# Fitting an antibody to the loops of a YdhG-like protein

The surface this antibody covers on its target, a bacterial YdhG-like domain-containing protein, is made largely of loops. They are rich in charged and polar side chains and border a hydrophobic patch on the neighboring strands. The binder is an antibody Fv, the paired variable domains of a heavy chain (HC) and a light chain (LC).

Target sequence: MEVNEFMQKLEHPLKAEVEALRKIIREADPKIAERVKWNAPSYYYKLDMAAFNLRQTKFVQLILIFPKGLIKDTSGLLLGDWKDRREARFANMEEVRAKAPALKKVVREWVKLVEQTC

Starting design: VH: QVQLVQSGAEVKKPGASVKVSCKASGYTFTSRLINWVRQAPGQGLEWMGWISPHSGNTDYAQKVQGRVTMTADTSTSTAYMDLRSLRSDDTAVYYCARSAKYEDGDSRMVWGQGTTVTVSS VL: DIVMTQTPLSLSVTPGQPASISCKSSQSLEDVLGINLLYWYLQKPGQPPQLLIYEASKRASGVPDRFSGSGSGTDFTLKISRVEAEDVGIYYCMQDKTDRLTFGQGTKVEIK

Folding the sequences together gives this model.
């Protein structure tokens, strides 16, 4: 509802990819909720898990937040060296499809970690 | 080098309309929003709205909603702001500004030189 | 819309002395990476605003190091360590966290 209204108004060259990623994240685990935070679609379960950073226009940037510890990722999905956050990048629909399994795995592991420690 | 060059000063009577142009160069015109910001004499900066040259979509500040139309011509890389039913309190310098959306580390807004619009009887 | 409140609105400074300007926002200006989408501009008479500080604390190219920005979340400060005659003008904070830009009221800085 609120996120759908946000998306209707969104001006982004990769809007279709953002919509596809919204579906992928929601399908990964039914406990994940969606809201508008940080001027973007954002995802949480007890704690904030992820948000798009839509200021970037050459690729879709998804920021993942790890308040209960970083999750190992051997696929190369998670980039960056922040203390408790990582980025995932999606330049087009082909990359969205290719990276979807790794993204779903990270989301499921994130939920499991939060349930164990919250 | 990114540049925004605006049309010249205008003098108008109350009730008239004004259309200010903003010609962009040095970047892909459709890649960024164009904002319009005005400043009345002795007053602060007031955001009026933006236009997406890519889609033609707009968003307007409540204060000017219903009186303003923002457009973009991609063939000339030019944005326009049309303000109707002018009042004396519309006297201001009008700026266009390319959005500060991040792209390859460019997180900064670029401003035009300003266009003075004077509304007097 | 995010309301931006500057204080003071006017500042008269002896040359060579420091100046400090506060900007408060009605909402946090942090993005998801913790970057504060807060900008400081100087507007000299008859000119468009010129960027001094972006992302709360980073100086724009060509801006002297006597200008510094600090703060996070909702509270931000611009400092000028030694005010010079060329620093006269009106200083604005601006947020670009949303597509709907808002500005502080401005702070006029004068030499006395």
């Amino acid at each position: 509802m609120e996120v759908n209204e946000f998306m209707q108004k969104l001006e982004h060259p990769l809007k279709a990819e953002v919509e596809a990623l919204r579906k992928i994240i929601r399908e990964a685990d039914p406990k994940i909720a969606e809201r508008v935070k940080w001027n973007a679609p954002s995802y949480y379960y007890k704690l904030d898990m992820a948000a798009f950073n839509l200021r970037q226009t050459k690729f879709v940037q998804l920021i993942l937040i790890f308040p209960k510890g970083l999750i190992k990722d051997t696929s190369g999905l998670l980039l960056g060296d922040w203390k408790d956050r990582r980025e995932a990048r999606f330049a087009n629909m082909e990359e969205v499809r290719a990276k979807a399994p790794a993204l779903k795995k990270v989301v499921r592991e994130w939920v499991k970690l939060v349930e164990q420690t919250c | 080098q990114v540049q925004l060059v605006q049309s010249g000063a205008e003098v108008k009577k109350p009730g008239a309309s004004v259309k200010v142009s903003c010609k962009a160069s040095g970047y892909t015109f459709t890649s960024r929003l164009i904002n319009w910001v005005r400043q009345a004499p002795g007053q602060g900066l007031e955001w009026m709205g933006w236009i997406s040259p890519h889609s033609g979509n707009t968003d307007y500040a409540q204060k000017v909603q219903g009186r303003v139309t923002m457009t973009a011509d991609t063939s000339t890389s030019t944005a326009y702001m049309d303000l109707r039913s002018l009042r004396s309190d519309d006297t201001a310098v009008y700026y266009c500004a390319r959005s500060a959306k991040y792209e390859d580390g460019d997180s900064r807004m670029v401003w035009g030189q300003g266009t003075t619009v004077t509304v007097s009887s | 819309d995010i309301v931006m409140t500057q204080t003071p609105l006017s500042l008269s400074v002896t040359p060579g002395q420091p100046a400090s300007i506060s900007c408060k926002s009605s909402q946090s200006l942090e993005d998801v990476l913790g970057i504060n989408l807060l900008y400081w501009y100087l507007q000299k008479p008859g000119q468009p605003p010129q960027l001094l500080i972006y992302e709360a604390s980073k100086r724009a190219s060509g801006v002297p190091d006597r200008f510094s920005g600090s703060g996070s979340g909702t509270d931000f400060t611009l400092k000028i360590s030694r005010v010079e005659a060329e620093d006269v003008g009106i200083y604005y904070c601006m947020q670009d966290k949303t597509d709907r830009l808002t500005f502080g009221q401005g702070t006029k800085v004068e030499i006395k």

All structures and outcomes here are computed rather than measured, with each substitution's effect inferred from the predicted interface. Numbering runs sequentially along each chain instead of following an antibody scheme. Binder residues carry an HC or LC label, and unlabeled residues belong to the target.

At the start, HC Ser52, HC Ser55 and HC Asn57 hydrogen-bond to the target's Glu11, while LC Val32 and LC Leu33 cover the hydrophobic patch around Ile63. Most of the action in an antibody takes place in its binding loops, the CDRs. Each design below alters them in the current lead, the best sequence so far, and is compared with that lead.

## Design 1: HC Asn57→Asp and HC Lys101→Gln

HC Asn57→Asp with HC Lys101→Gln is computed to be strongly unfavorable. In the starting design, HC Asn57 in CDR-H2 hydrogen-bonds to Glu11, and HC Lys101 in CDR-H3 grazes Glu11 and Arg55. The variant cannot be placed reliably on the target. Adding a negative charge and removing a positive one near a glutamate may cause repulsion, though neither substitution can be blamed alone.

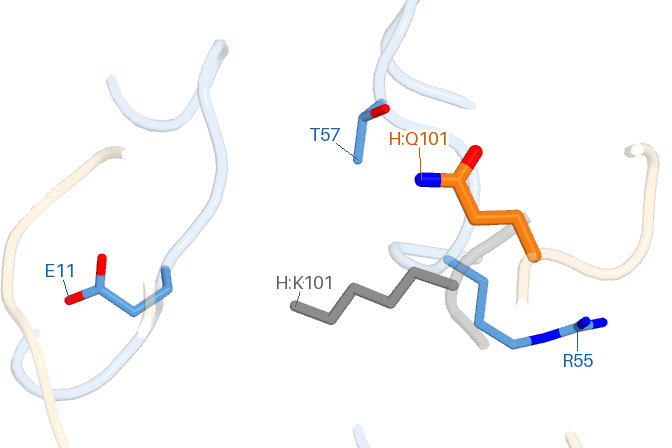
HC Lys101→Gln laid onto the earlier design's pose, with the old side chain in gray, the new one in orange, and target Glu11, Arg55 and Thr57 in blue. Dashes in these pictures mark polar contacts in a single prediction; the text follows the consensus of the predictions, so the two can differ.

## Design 2: HC His54→Arg

HC His54→Arg is computed to be highly unfavorable. The histidine, in CDR-H2, has no consistent partner on the target, and with arginine the prediction settles on no clear binding arrangement. A positive charge near Glu11 looks reasonable, and the contacts do not explain the loss. The starting design remains the current lead.

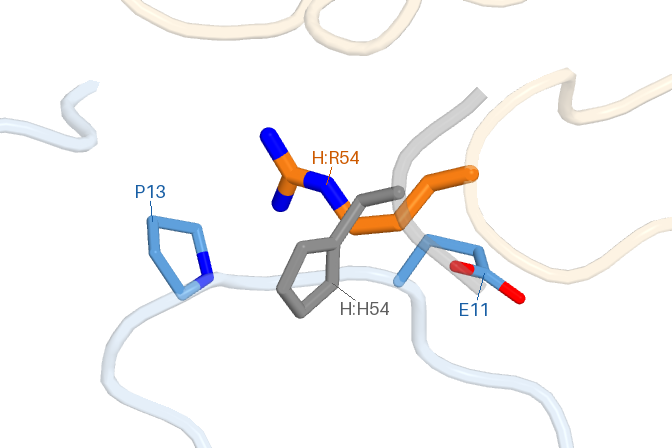
HC His54→Arg with target Glu11 and Pro13.

## Design 3: HC His54→Arg and HC Asn57→Lys

Pairing HC His54→Arg with HC Asn57→Lys is computed to be strongly favorable. HC Arg54 now forms a salt bridge with Glu11 and a hydrogen bond to the backbone of His12. HC Lys57 gives up the asparagine's contact with Glu11 and bonds to the backbone of Gln8 and Leu10, despite lying near the like charge of Lys15.

Long, positive side chains suit both carboxylates and exposed backbone oxygens. Only the lysine separates this design from design 2, so in this setting it may help seat the loop where the arginine can engage. Both substitutions enter the current lead.

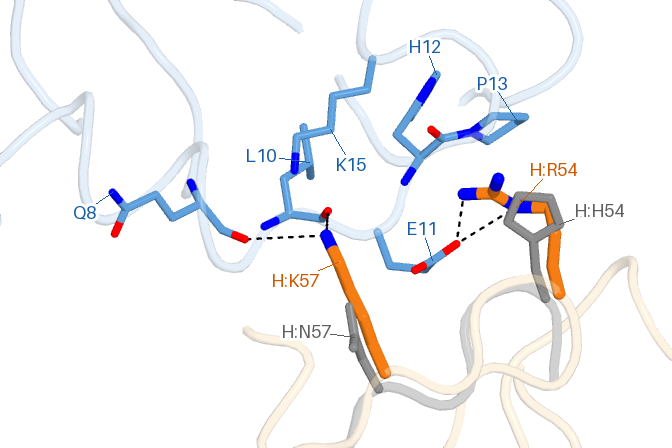
HC Asn57→Lys and HC His54→Arg with target Gln8, Leu10, Glu11, His12, Pro13 and Lys15.

## Design 4: HC Ser52→Lys and LC Leu33→Tyr

Together, HC Ser52→Lys and LC Leu33→Tyr are computed to be very unfavorable. In the current lead, the small HC Ser52 sits against Glu11 and hydrogen-bonds to it, while LC Leu33 in CDR-L1 rests on Ile63 and Trp82. No dependable complex emerges for the variant. Both replacements are larger, so crowding at either site is a plausible cause.

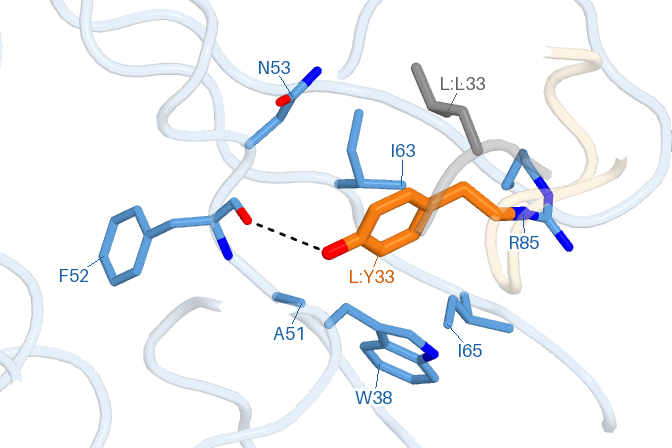
LC Leu33→Tyr with target residues including Trp38, Ala51, Ile63, Ile65 and Arg85.

## Design 5: HC Arg54→Lys and HC Ser55→Thr

The combination of HC Arg54→Lys and HC Ser55→Thr is computed to be strongly unfavorable. HC Lys54 only skims Pro13, losing the arginine's salt bridge to Glu11 and its bond to the His12 backbone. HC Thr55 keeps the serine's hydrogen bond to Glu11 and also presses against that residue. The lost arginine contacts are the likelier cause, although the pair is not separated. Arginine's broad, flat tip can bridge partners in ways that lysine's single amine may not.

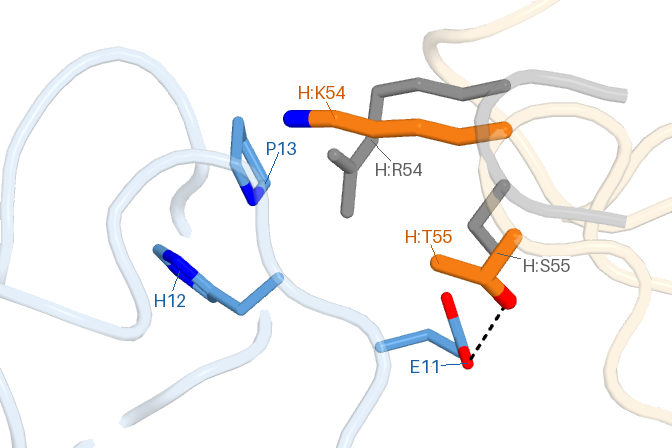
HC Arg54→Lys and HC Ser55→Thr with target Glu11, His12 and Pro13.

## Design 6: HC Tyr102→Thr

In CDR-H3, HC Tyr102→Thr is computed to be unfavorable. The tyrosine lies against Arg55, whereas threonine makes only glancing contact with Arg55 and Thr57. Aromatic rings are good partners for arginine, and a short, branched side chain probably lacks the reach to replace this one.

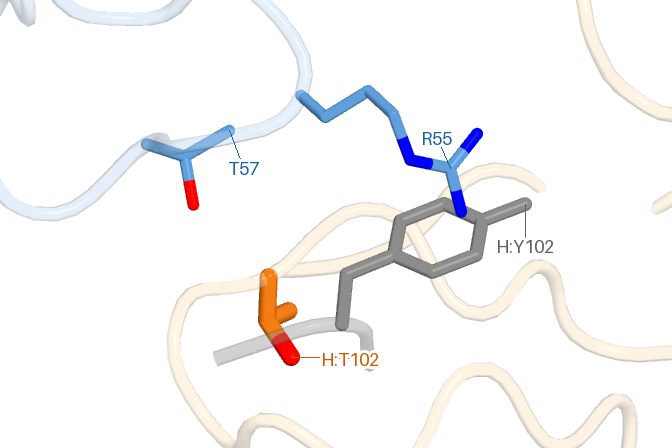
HC Tyr102→Thr with target Arg55 and Thr57.

## Design 7: LC Asp31→Val

LC Asp31→Val is computed to be unfavorable by a wide margin. The aspartate only brushes Trp38 and Asn53, yet with valine the antibody's position becomes uncertain. Such light contacts do not account for the result. One possibility is that aspartate helps shape CDR-L1 so that its neighbors meet the hydrophobic patch.

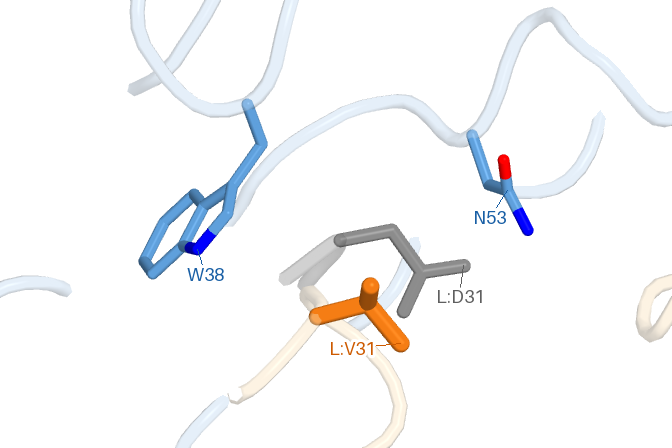
LC Asp31→Val with target Trp38 and Asn53.

## Design 8: LC Leu37→Glu

Farther along CDR-L1, LC Leu37→Glu is computed to be highly unfavorable. The leucine nestles against Arg55. Glutamate could in principle form a salt bridge there, but the variant yields no convincing bound structure. The site may need a nonpolar surface, since partly burying a carboxylate is costly unless its partners are well aligned.

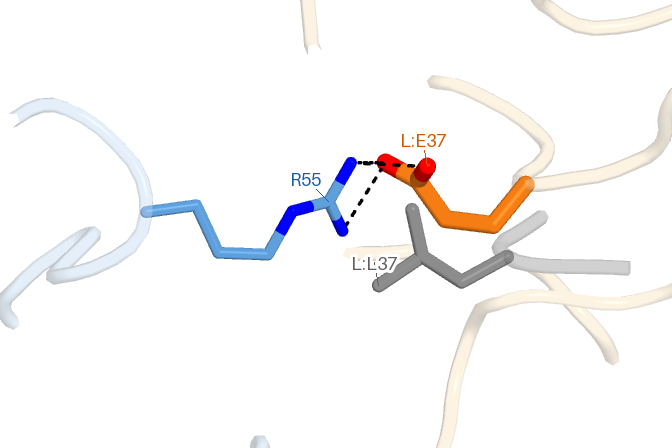
LC Leu37→Glu with target Arg55.

## Design 9: HC Trp50→Met

HC Trp50→Met is computed to be strongly unfavorable. In the current lead this CDR-H2 tryptophan just reaches Glu11, and methionine keeps no regular contact with the target. That small difference hardly explains so large a drop. The rigid ring may instead support the surrounding antibody loops.

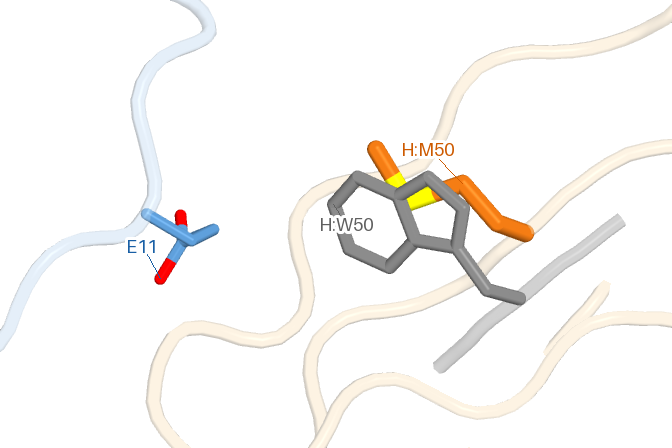
HC Trp50→Met with target Glu11.

## Design 10: HC Tyr102→Trp

The substitution HC Tyr102→Trp is computed to be unfavorable. Tryptophan loses the tyrosine's contact with Arg55 and finds no lasting alternative. Since both threonine and a larger aromatic fall short, fit against Arg55 seems to matter more than size or aromatic character alone. Design 3 is still the current lead.

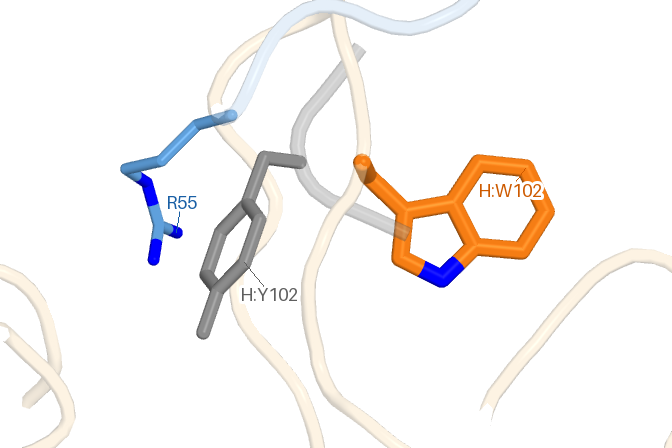
HC Tyr102→Trp with target Arg55.

## Design 11: HC Ser31→Arg and HC Glu103→Asp

HC Ser31→Arg with HC Glu103→Asp is computed to be favorable. HC position 31, in CDR-H1, has no persistent target contact before or after. In CDR-H3, HC Glu103 only grazes Gln56, Thr57 and Lys58, while the shorter aspartate settles against Lys58, a complementary charge. Elsewhere, LC Lys97 gains close contact with Asn39, and HC Leu33 loses its contact with Glu11.

The aspartate offers the more visible explanation, but an indirect contribution from the arginine cannot be excluded. Both are carried into the current lead.

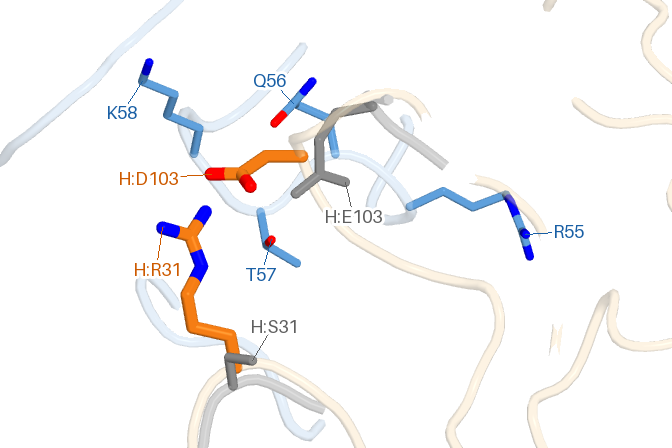
HC Glu103→Asp and HC Ser31→Arg with target Arg55, Gln56, Thr57 and Lys58.

## Design 12: LC Lys97→Tyr

In CDR-L3, LC Lys97→Tyr is computed to be favorable. The lysine lies against Trp38 and Asn39 and uses its own backbone to hydrogen-bond to Asn39. Tyrosine preserves all of this and adds a hydrogen bond to the backbone of Asn39. A ring with a polar tip plausibly suits this partly aromatic, partly polar loop. This design becomes the current lead.

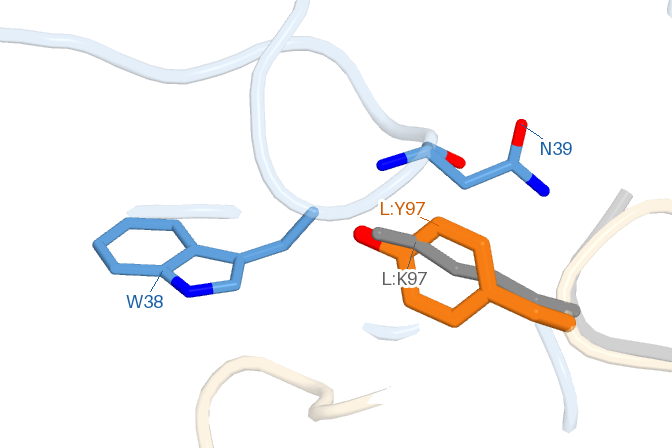
LC Lys97→Tyr with target Trp38 and Asn39.

## Design 13: HC Lys57→Asn and HC Tyr102→Gln

Combining HC Lys57→Asn with HC Tyr102→Gln is computed to be roughly neutral, and the current lead stays. HC Asn57 trades the lysine's bonds to the backbone of Gln8, Lys9 and Leu10 for a hydrogen bond to Glu11, and removes the positive charge near Lys15. HC Arg54 loses its bond to the His12 backbone. Meanwhile, HC Gln102 stays against Arg55 and adds a hydrogen bond from its own backbone to Gln56.

Gains and losses may cancel. The pairing of HC Arg54 and HC Asn57, which fares so poorly in design 2, is tolerated here, suggesting that its effect depends on the rest of the interface.

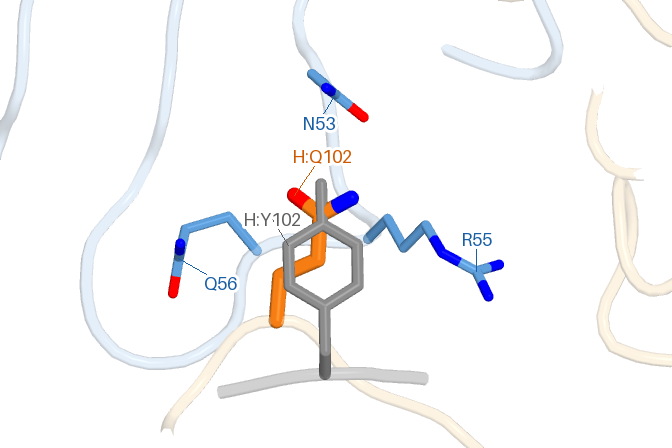
HC Tyr102→Gln with target Asn53, Arg55 and Gln56.

## Design 14: HC Arg54→Pro and LC Thr98→Gln

HC Arg54→Pro with LC Thr98→Gln is computed to be unfavorable. Proline keeps none of the arginine's contacts with Glu11, His12 and Pro13, while LC position 98 in CDR-L3 merely brushes Asn39 with either side chain. HC Lys57 gains contact with Glu11 but loses its bond to the Leu10 backbone. Hydrogen bonds also vanish between the LC Asp96 backbone and Arg55, and between LC Tyr97 and the Asn39 backbone. Losing the arginine is the likelier cause, though both substitutions could contribute. Neither is kept.

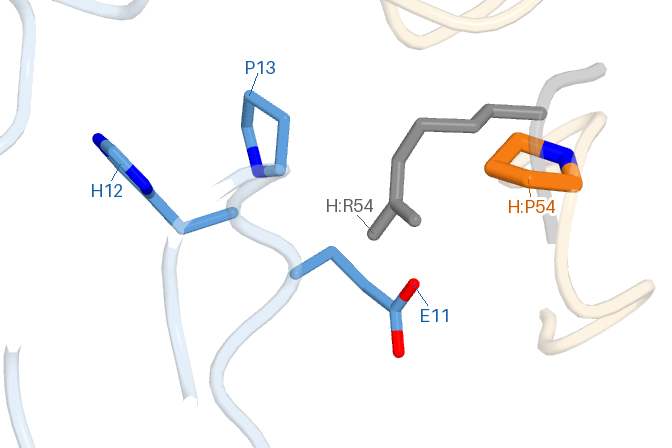
HC Arg54→Pro with target Glu11, His12 and Pro13.

## The resulting lead

Design 12 is the best overall. It carries HC Ser31→Arg, HC His54→Arg, HC Asn57→Lys, HC Glu103→Asp and LC Lys97→Tyr. Relative to the start, this set is computed to be strongly favorable, and the interface is predicted with confidence.

Final sequence: VH: QVQLVQSGAEVKKPGASVKVSCKASGYTFTRRLINWVRQAPGQGLEWMGWISPRSGKTDYAQKVQGRVTMTADTSTSTAYMDLRSLRSDDTAVYYCARSAKYDDGDSRMVWGQGTTVTVSS VL: DIVMTQTPLSLSVTPGQPASISCKSSQSLEDVLGINLLYWYLQKPGQPPQLLIYEASKRASGVPDRFSGSGSGTDFTLKISRVEAEDVGIYYCMQDYTDRLTFGQGTKVEIK

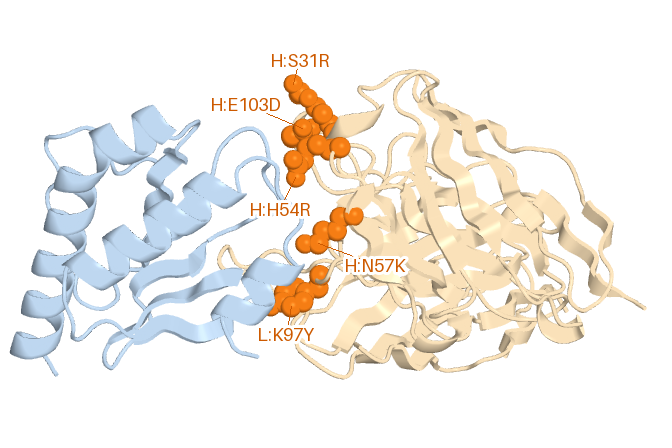
The whole final complex, with the target in pale blue, the binder in pale orange, and side chains that differ from the start as orange spheres.

## What this target wants from a binder

Around Glu11, the predictions favor small hydrogen-bonding side chains at HC Ser52 and HC Ser55, the large ring of HC Trp50, and HC Arg54 reaching both the carboxylate and the adjacent backbone. HC Lys57 complements them by bonding to the target backbone, although asparagine can serve in some settings.

Along the loop from Arg55 to Lys58, they favor close fit together with matching charge. LC Leu37, HC Lys101 and HC Tyr102 enclose Arg55, with LC Tyr39 supplying a hydrogen bond and LC Asp96 a salt bridge. The short, acidic HC Asp103 meets Thr57 and Lys58. On the hydrophobic patch, the favored design keeps the aliphatic LC Val32 and LC Leu33, and places the aromatic, hydrogen-bonding LC Tyr97 against Trp38 and Asn39.

The predictions argue against glutamate at LC position 37 and against side chains at HC position 102 that let go of Arg55. Paired substitutions suggest, less firmly, avoiding extra bulk at HC Ser52 or LC Leu33, more negative charge near Glu11, and replacement of HC Arg54. They also favor keeping HC Trp50 and LC Asp31, where substitution costs far more than the light contacts would suggest.